# Mutating a minibinder against the Appavirus tail terminator

The starting design is a 72-residue minibinder with three helices, two of which lie against the Appavirus tail terminator, mostly over its strands.

Target sequence, possibly one domain of the protein: MTTWLRELRYAVADTTAAESAGLITWRRPDGPEPVYLPSEIGIHGVVMPESPDEAIALNLYPVQESPDTIVGAQFRMRAKTDSRLDLIEDALSNCWLDRWGGTLGGIRLVLATWASGASLGQDQNGRLERSANVYLRVERPLAHRTT

Starting design: MFERLFRFLDNFYIIYRHNRRRPRRRGRPLTEAEINRYFDEFLRDNPDLSPVERRIAEAFRQLYLEALRESQ

Computed backbone of the complex, before any changes:
């Protein structure tokens, strides 16, 4: 079960970085977790890293299994200024707001919608954080649903 | 939608962020018991959450518990 969700998470991260016009970087883990340069805005898993100052954490969670599969994607983003966070949030929304069709890692996407966003204030180092939630309606390949 | 749920998850994240281990500071991560207490209290205080909302809360609980176990 979680194998398909992990591959979906990787595909979401890959698509986000690819469509960010170079703002966001993602490297698929191959053994060790990737390390990002201070100039890179990397996509990470559950835990927001201590460095670099600009980073994104991405987590998927189930929303609905039937009649259609809906998976939630929570992005947390961090930067030193609101203007940098605005750029990151704009890249996320440009990618995921009302996105129709295509595939994510071999999984058909029906529709992605922007569900929520919020300010998370400053961390203890004065860096600003925001959260965003996107709902991904996908066609999960289950034996009774395929084709 | 799910306003109460996302507000709780964001507030919990802020607490979790405050308590994470830091290289130059003496802070301590939340324990498994503390993480479970926050989620249990939220679920107890909001008995009218939908089954979907409860499932999402449980998914995040497990994400944080797994993150804690991997950090030790």
């Amino acid at each position: 079960m979680t194998t398909w969700l992990r591959e979906l998470r990787y595909a979401v991260a890959d698509t986000t970085a690819a469509e960010s016009a170079g703002l966001i970087t993602w490297r698929r883990p191959d053994g060790p977790e990737p390390v990002y340069l201070p100039s890179e805005i990397g996509i990470h898993g559950v835990v927001m890293p201590e460095s670099p100052d600009e980073a994104i954490a991405l987590n998927l969670y189930p929303v609905q299994e039937s009649p259609d599969t809906i998976v939630g994607a929570q992005f947390r983003m961090r930067a030193k200024t609101d203007s940098r966070l605005d750029l990151i949030e704009d890249a996320l929304s440009n990618c995921w707001l009302d996105r129709w069709g295509g595939t994510l890692g071999g999984i058909r996407l029906v529709l992605a919608t922007w569900a929520s966003g919020a300010s998370l204030g400053q961390d203890q180092n004065g860096r600003l954080e925001r959260s965003a939630n996107v709902y991904l309606r996908v066609e999960r390949p289950l034996a009774h649903r395929t084709t | 939608m799910f306003e109460r749920l996302f507000r709780f998850l964001d507030n919990f994240y802020i607490i979790y962020r405050h308590n994470r281990r830091r290289p130059r500071r003496r802070g301590r991560p939340l324990t498994e018991a503390e993480i479970n207490r926050y989620f249990d209290e939220f679920l107890r205080d909001n008995p009218d959450l939908s089954p979907v909302e409860r499932r999402i809360a449980e998914a995040f609980r497990q994400l944080y518990l797994e993150a804690l176990r991997e950090s030790q």

On the binder's first helix, F6 rests on the target's Y61 and N133, D10 hydrogen bonds to its S131, and Y13 and R17 engage its E129. The third helix lays I56, F60 and L63 along a patch that includes the target's Y61, N59 and V46.

Every structure and outcome here is a computational prediction, and none comes from an assay. Each design is made from the current lead, the best so far, and compared with it.

## M1R and Y13G

My prediction is that M1R with Y13G greatly weakens binding. The binder's M1 only grazes the target, but Y13 lies against the target's R76 and L120 and hydrogen bonds to its E129. Glycine removes that ring and tends to loosen helices, which may be why no reliable pose emerges.

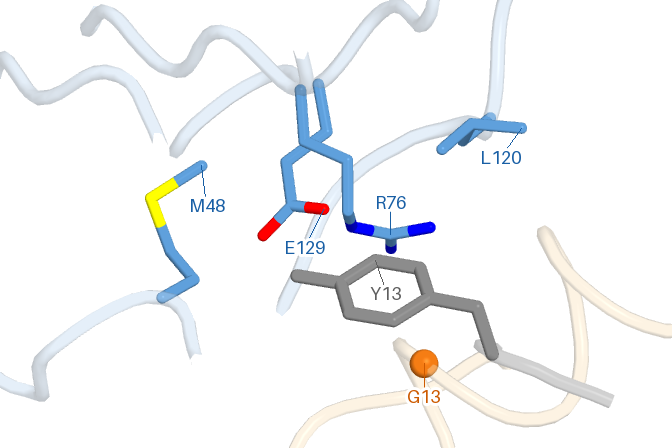
Y13G beside the target's R76, L120 and E129, with the old side chain gray, the new one orange and target residues blue. Dashes in these pictures mark polar contacts in a single prediction; the text counts only contacts that most of the models share.

## R17Q and A67V

With R17Q and A67V, predicted binding deteriorates sharply. R17 forms a salt bridge with the target's E129, which neutral glutamine cannot reproduce, while A67 merely brushes the target's V46 and V47. The variant has no dependable pose, so the cause stays unclear.

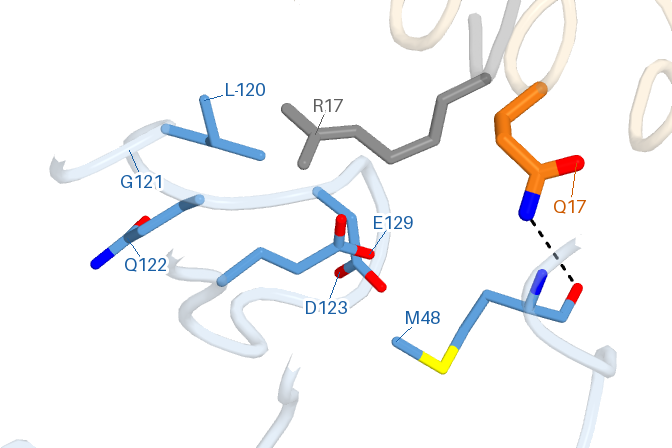
R17Q near the target's L120, Q122, D123 and E129.

## R17Q and L63E

For R17Q with L63E, expected affinity is lower. Q17 gives up the salt bridge and turns to the target's V47 and M48 backbone. E63 keeps leucine's neighbors, the target's V46 and N59, and bonds to the backbone of the target's M1. That probably compensates poorly for putting charge on a partly greasy patch.

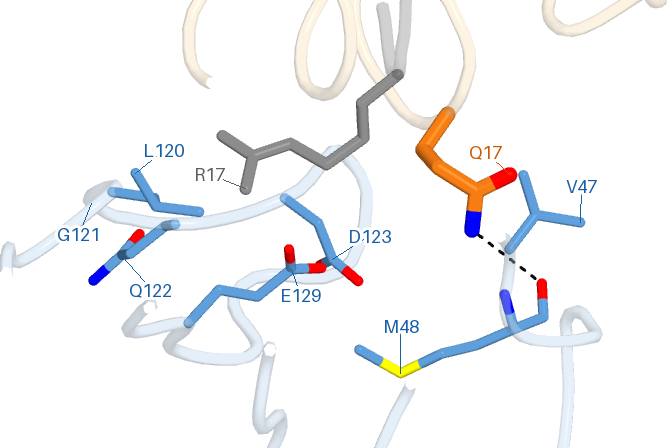
R17Q among the target's V47, M48 and E129.

## Y13G and L63E

I expect Y13G with L63E to weaken binding. The first helix loses its tyrosine contacts, and the third trades the leucine on the target's V46 for an acid. The model cannot place this binder with confidence, and the starting design remains the lead.

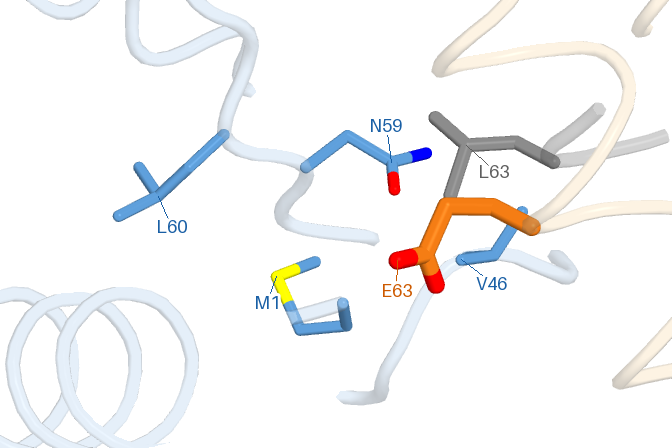
L63E beside the target's M1, V46 and N59.

## M1R, I14S and A59F

With M1R, I14S and A59F, modelled binding improves. A59 scarcely reaches the target, whereas F59 settles against the target's L5, L60, Y61 and P62, a natural home for an aromatic ring. R1 still just grazes the target's Y135, and S14 largely lets go of its L120. Meanwhile, the binder's Y13 leaves the target's E129 and L120 for V47.

The added hydrophobic contact is the likeliest benefit, though it is not isolated. All three mutations carry forward.

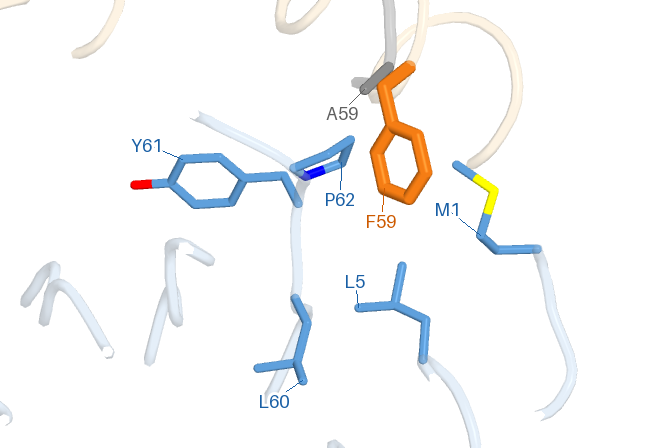
A59F against the target's L5, L60, Y61 and P62.

## Y13M, S14Y and Y64L

Expected affinity for Y13M, S14Y and Y64L is far lower. Methionine replaces a ring resting on the target's V47 and R76, and the other two positions have only glancing contacts. A tyrosine at 14 might crowd the interface, but there is no trustworthy pose to check.

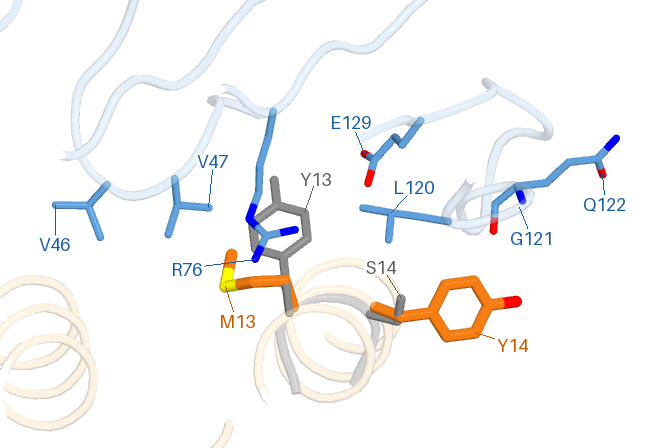
Y13M and S14Y laid onto the earlier design's pose, near the target's V47, R76 and L120.

## Y13G and R17Q

My prediction is that Y13G with R17Q greatly strengthens binding. G13 barely reaches the target's R76, but the binder's S14 and D10 backbone now hydrogen bond to that arginine. Q17 trades the salt bridge with the target's E129 for packing on its M48 and a bond to that residue's backbone.

Both mutations appeared in losing designs earlier. Here they come together, in a lead where Y13 has already left the target's E129 and serine occupies position 14. Removing the ring plausibly gives that serine access to the target's R76. This becomes the current lead.

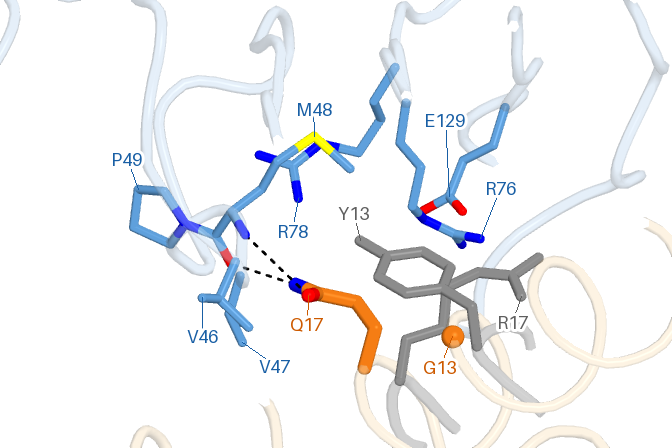
Y13G and R17Q near the target's M48, R76 and E129.

## R20Y and R21S

With R20Y and R21S, predicted binding deteriorates. R20 hydrogen bonds to the backbone of the target's Q122, while Y20 finds no lasting partner. Position 21 has no stable contact either way. The lost bond may matter, as may the drop in positive charge.

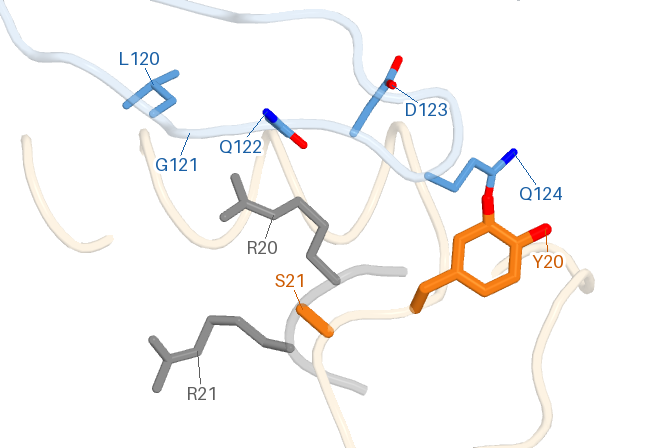
R20Y and R21S near the target's Q122, D123 and Q124.

## F6P, R37Q and L63E

For F6P, R37Q and L63E, expected affinity is far lower. F6 nestles among the target's Y61, S116, N133 and Y135, and proline both removes the ring and is likely to distort the helix. L63 touches the target's N59, while R37 has no lasting contact. No convincing pose remains.

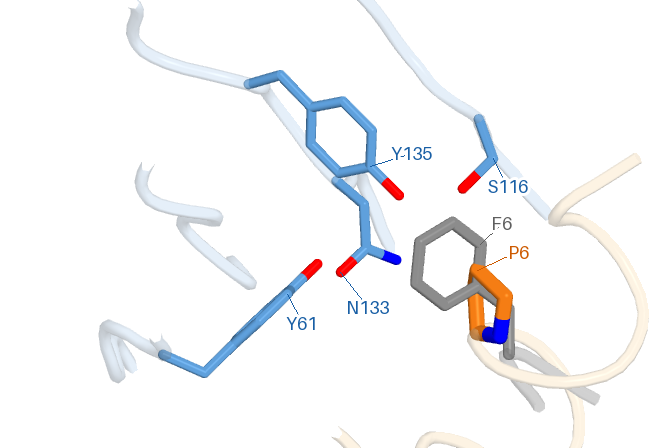
F6P beside the target's Y61, S116, N133 and Y135.

## R21S and L63E

I expect R21S with L63E to weaken binding considerably. S21 picks up contact with the target's E50, and E63 leaves the target's N59 for its M1. Elsewhere, the binder's D10 and S14 lose their bonds to the target's R76, and F6 slips off its Y135. The damage seems to spread across both helices.

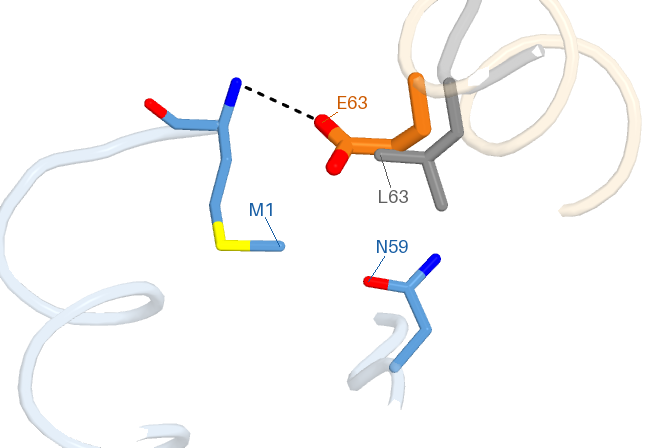
L63E between the target's M1 and N59.

## R21S and Y38V

With R21S and Y38V, modelled binding falls steeply. Neither original residue holds the target steadily, and S21 only brushes its E50. The binder's H18 loses a bond to the target's E129, but the contacts hardly explain so large a drop. Y38 may support the binder's own fold.

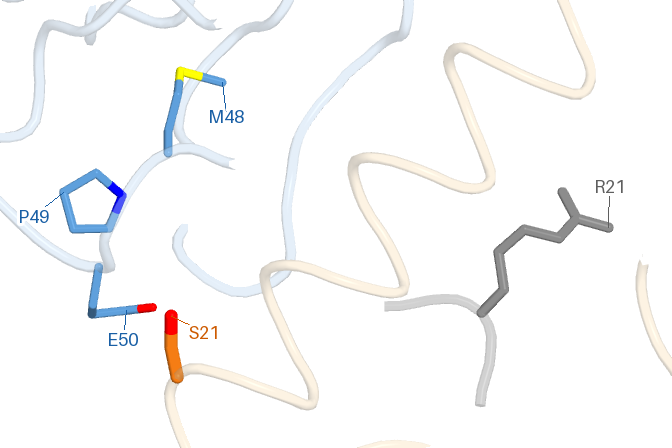
R21S near the target's M48, P49 and E50, with the old binder laid onto the new pose.

## L9I, D10S and F60Y

Expected affinity for L9I, D10S and F60Y is much lower. The pose shifts, and I9 loses leucine's faint contact. S10 still touches the target's L120 but lacks the bonds to its R76 and S131. Y60 hydrogen bonds to the target's Q74 but leaves its Y61, and the binder's F2 loses the target's V63 and Y135. The new bond apparently cannot repay these losses.

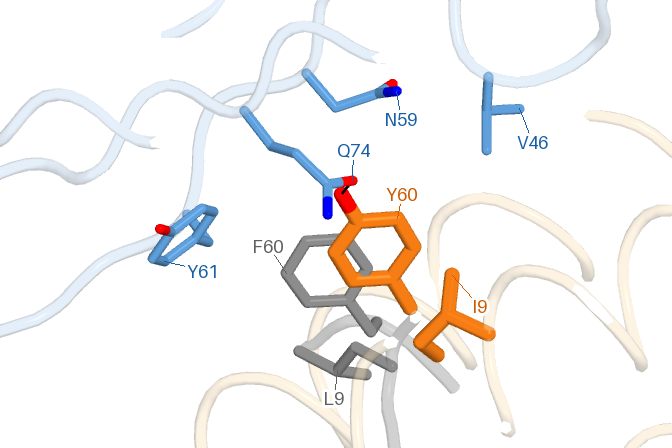
F60Y and L9I near the target's V46, N59, Y61 and Q74.

## F6P and L63E

My prediction is that F6P with L63E severely weakens binding. Again the ring against the target's Y61 and Y135 goes, along with the leucine on its N59, and no credible pose is found. R37Q was therefore not needed for the earlier collapse.

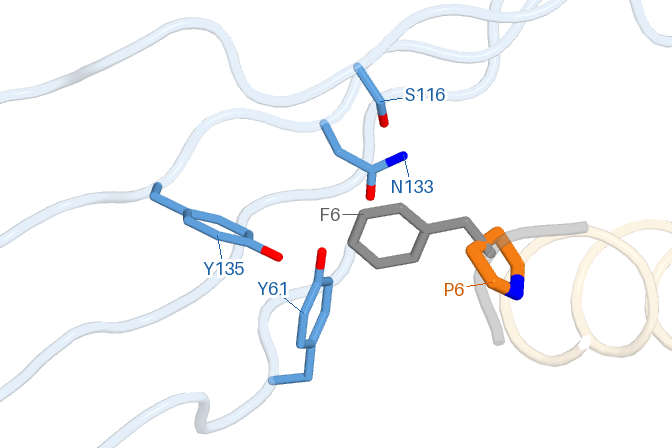
F6P among the target's Y61, S116, N133 and Y135.

## N11D and A67H

With N11D and A67H, predicted binding improves. Position 11 makes no steady contact before or after, and H67 rests on the target's V46 as alanine did. The binder's Q17 gains a hydrogen bond to the target's E129. Histidine may cover the valine more fully, but the contacts do not tell us which mutation helps. Both join the current lead.

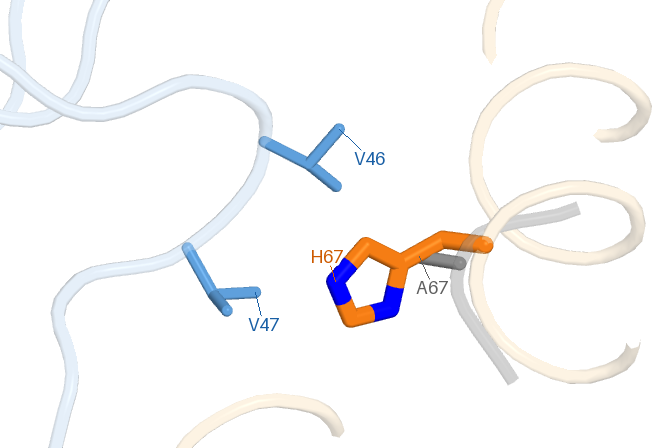
A67H beside the target's V46 and V47.

## F6V and R20P

For F6V with R20P, expected affinity is lower. Of phenylalanine's partners, V6 keeps only the target's N133, and P20 loses arginine's contact with its V47. The binder's bonds to the target's R76 also go. Valine seems too short for this site, and proline may disturb the helix end.

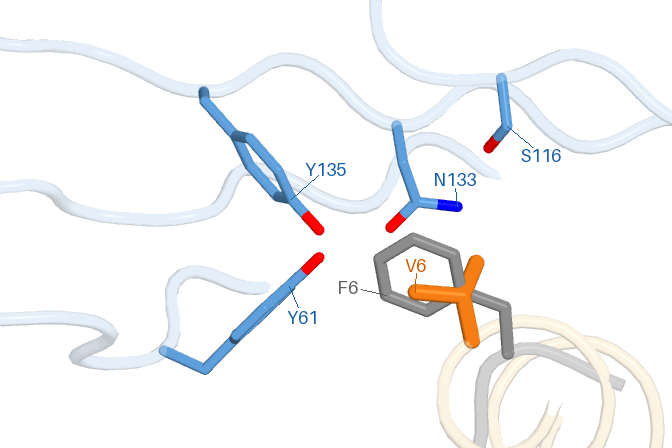
F6V beside the target's Y61, S116, N133 and Y135.

## F2V and F6I

I expect F2V with F6I to weaken binding greatly. V2 loses the target's V63 and barely reaches its Y135. I6 holds the target's N133 and Y135 but misses Y61 and S116, and the bonds to the target's R76 vanish again. Branched side chains appear unable to cover the same surface as the rings.

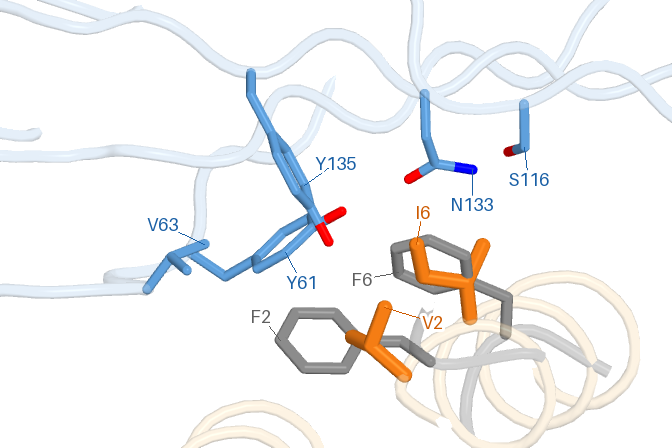
F2V and F6I near the target's Y61, V63, N133 and Y135.

## R26I and Y64F

With R26I and Y64F, modelled binding deteriorates. Position 26 has no stable contact in either form, and F64 sits on the target's V46 just as tyrosine does. The binder's H18 loses its bond to the target's E129, but the mutated residues' own contacts leave the result unexplained.

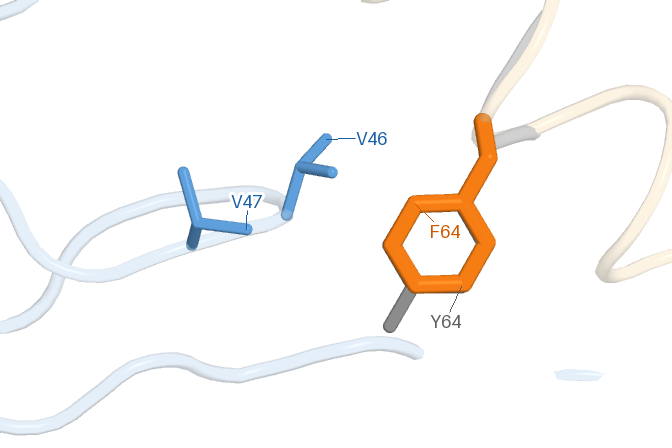
Y64F beside the target's V46 and V47.

## F6L and D10S

Expected affinity for F6L with D10S is far lower. L6 keeps the target's Y61 and N133 but misses S116 and Y135. S10 still bonds to the target's S131, yet neither it nor S14 bonds to the target's R76. Reduced packing and a rearranged polar network probably both contribute.

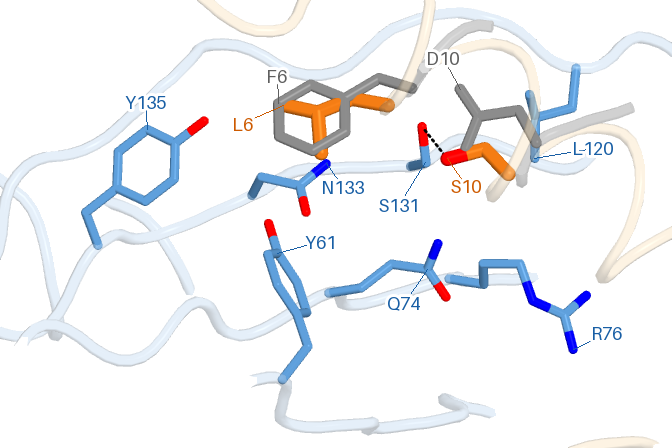
F6L and D10S near the target's Y61, R76, S131 and Y135.

## What this target wants from a binder

The best design combines M1R, N11D, Y13G, I14S, R17Q, A59F and A67H. It has a confidently modelled interface and is predicted to bind far better than the start.

Final design: RFERLFRFLDDFGSIYQHNRRRPRRRGRPLTEAEINRYFDEFLRDNPDLSPVERRIAEFFRQLYLEHLRESQ

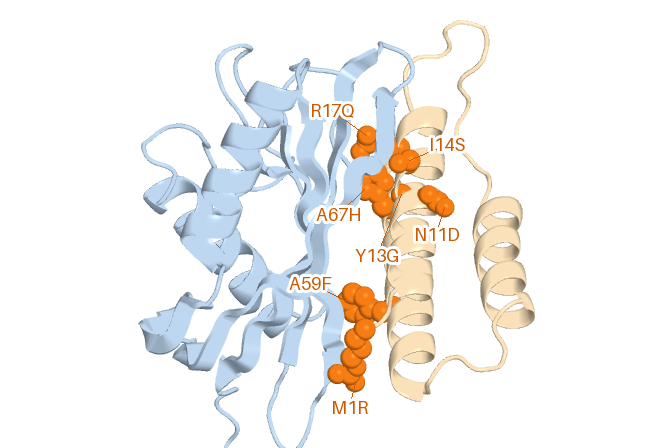
The final complex, with the target pale blue, the binder pale orange and side chains that differ from the start as orange spheres.

The predictions favor broad hydrophobic coverage around the target's Y61 and Y135, supplied by the binder's F2, F6, F59 and F60, with I56 alongside. The binder's L63, Y64 and H67 extend that surface over the target's V46.

Along the first helix, they favor compact polar residues. The binder's D10 and S14 engage the target's R76, D10 also holds its S131, and Q17 links its M48 backbone and E129. Glycine at 13 is favored only in this setting, alongside S14, Q17 and F59.

They disfavor a smaller side chain or proline at binder position 6, glutamate at 63, and serine at 10 or 21. Every design carrying one of these loses in the predictions, though always in company with other mutations, so the evidence against each is suggestive rather than conclusive.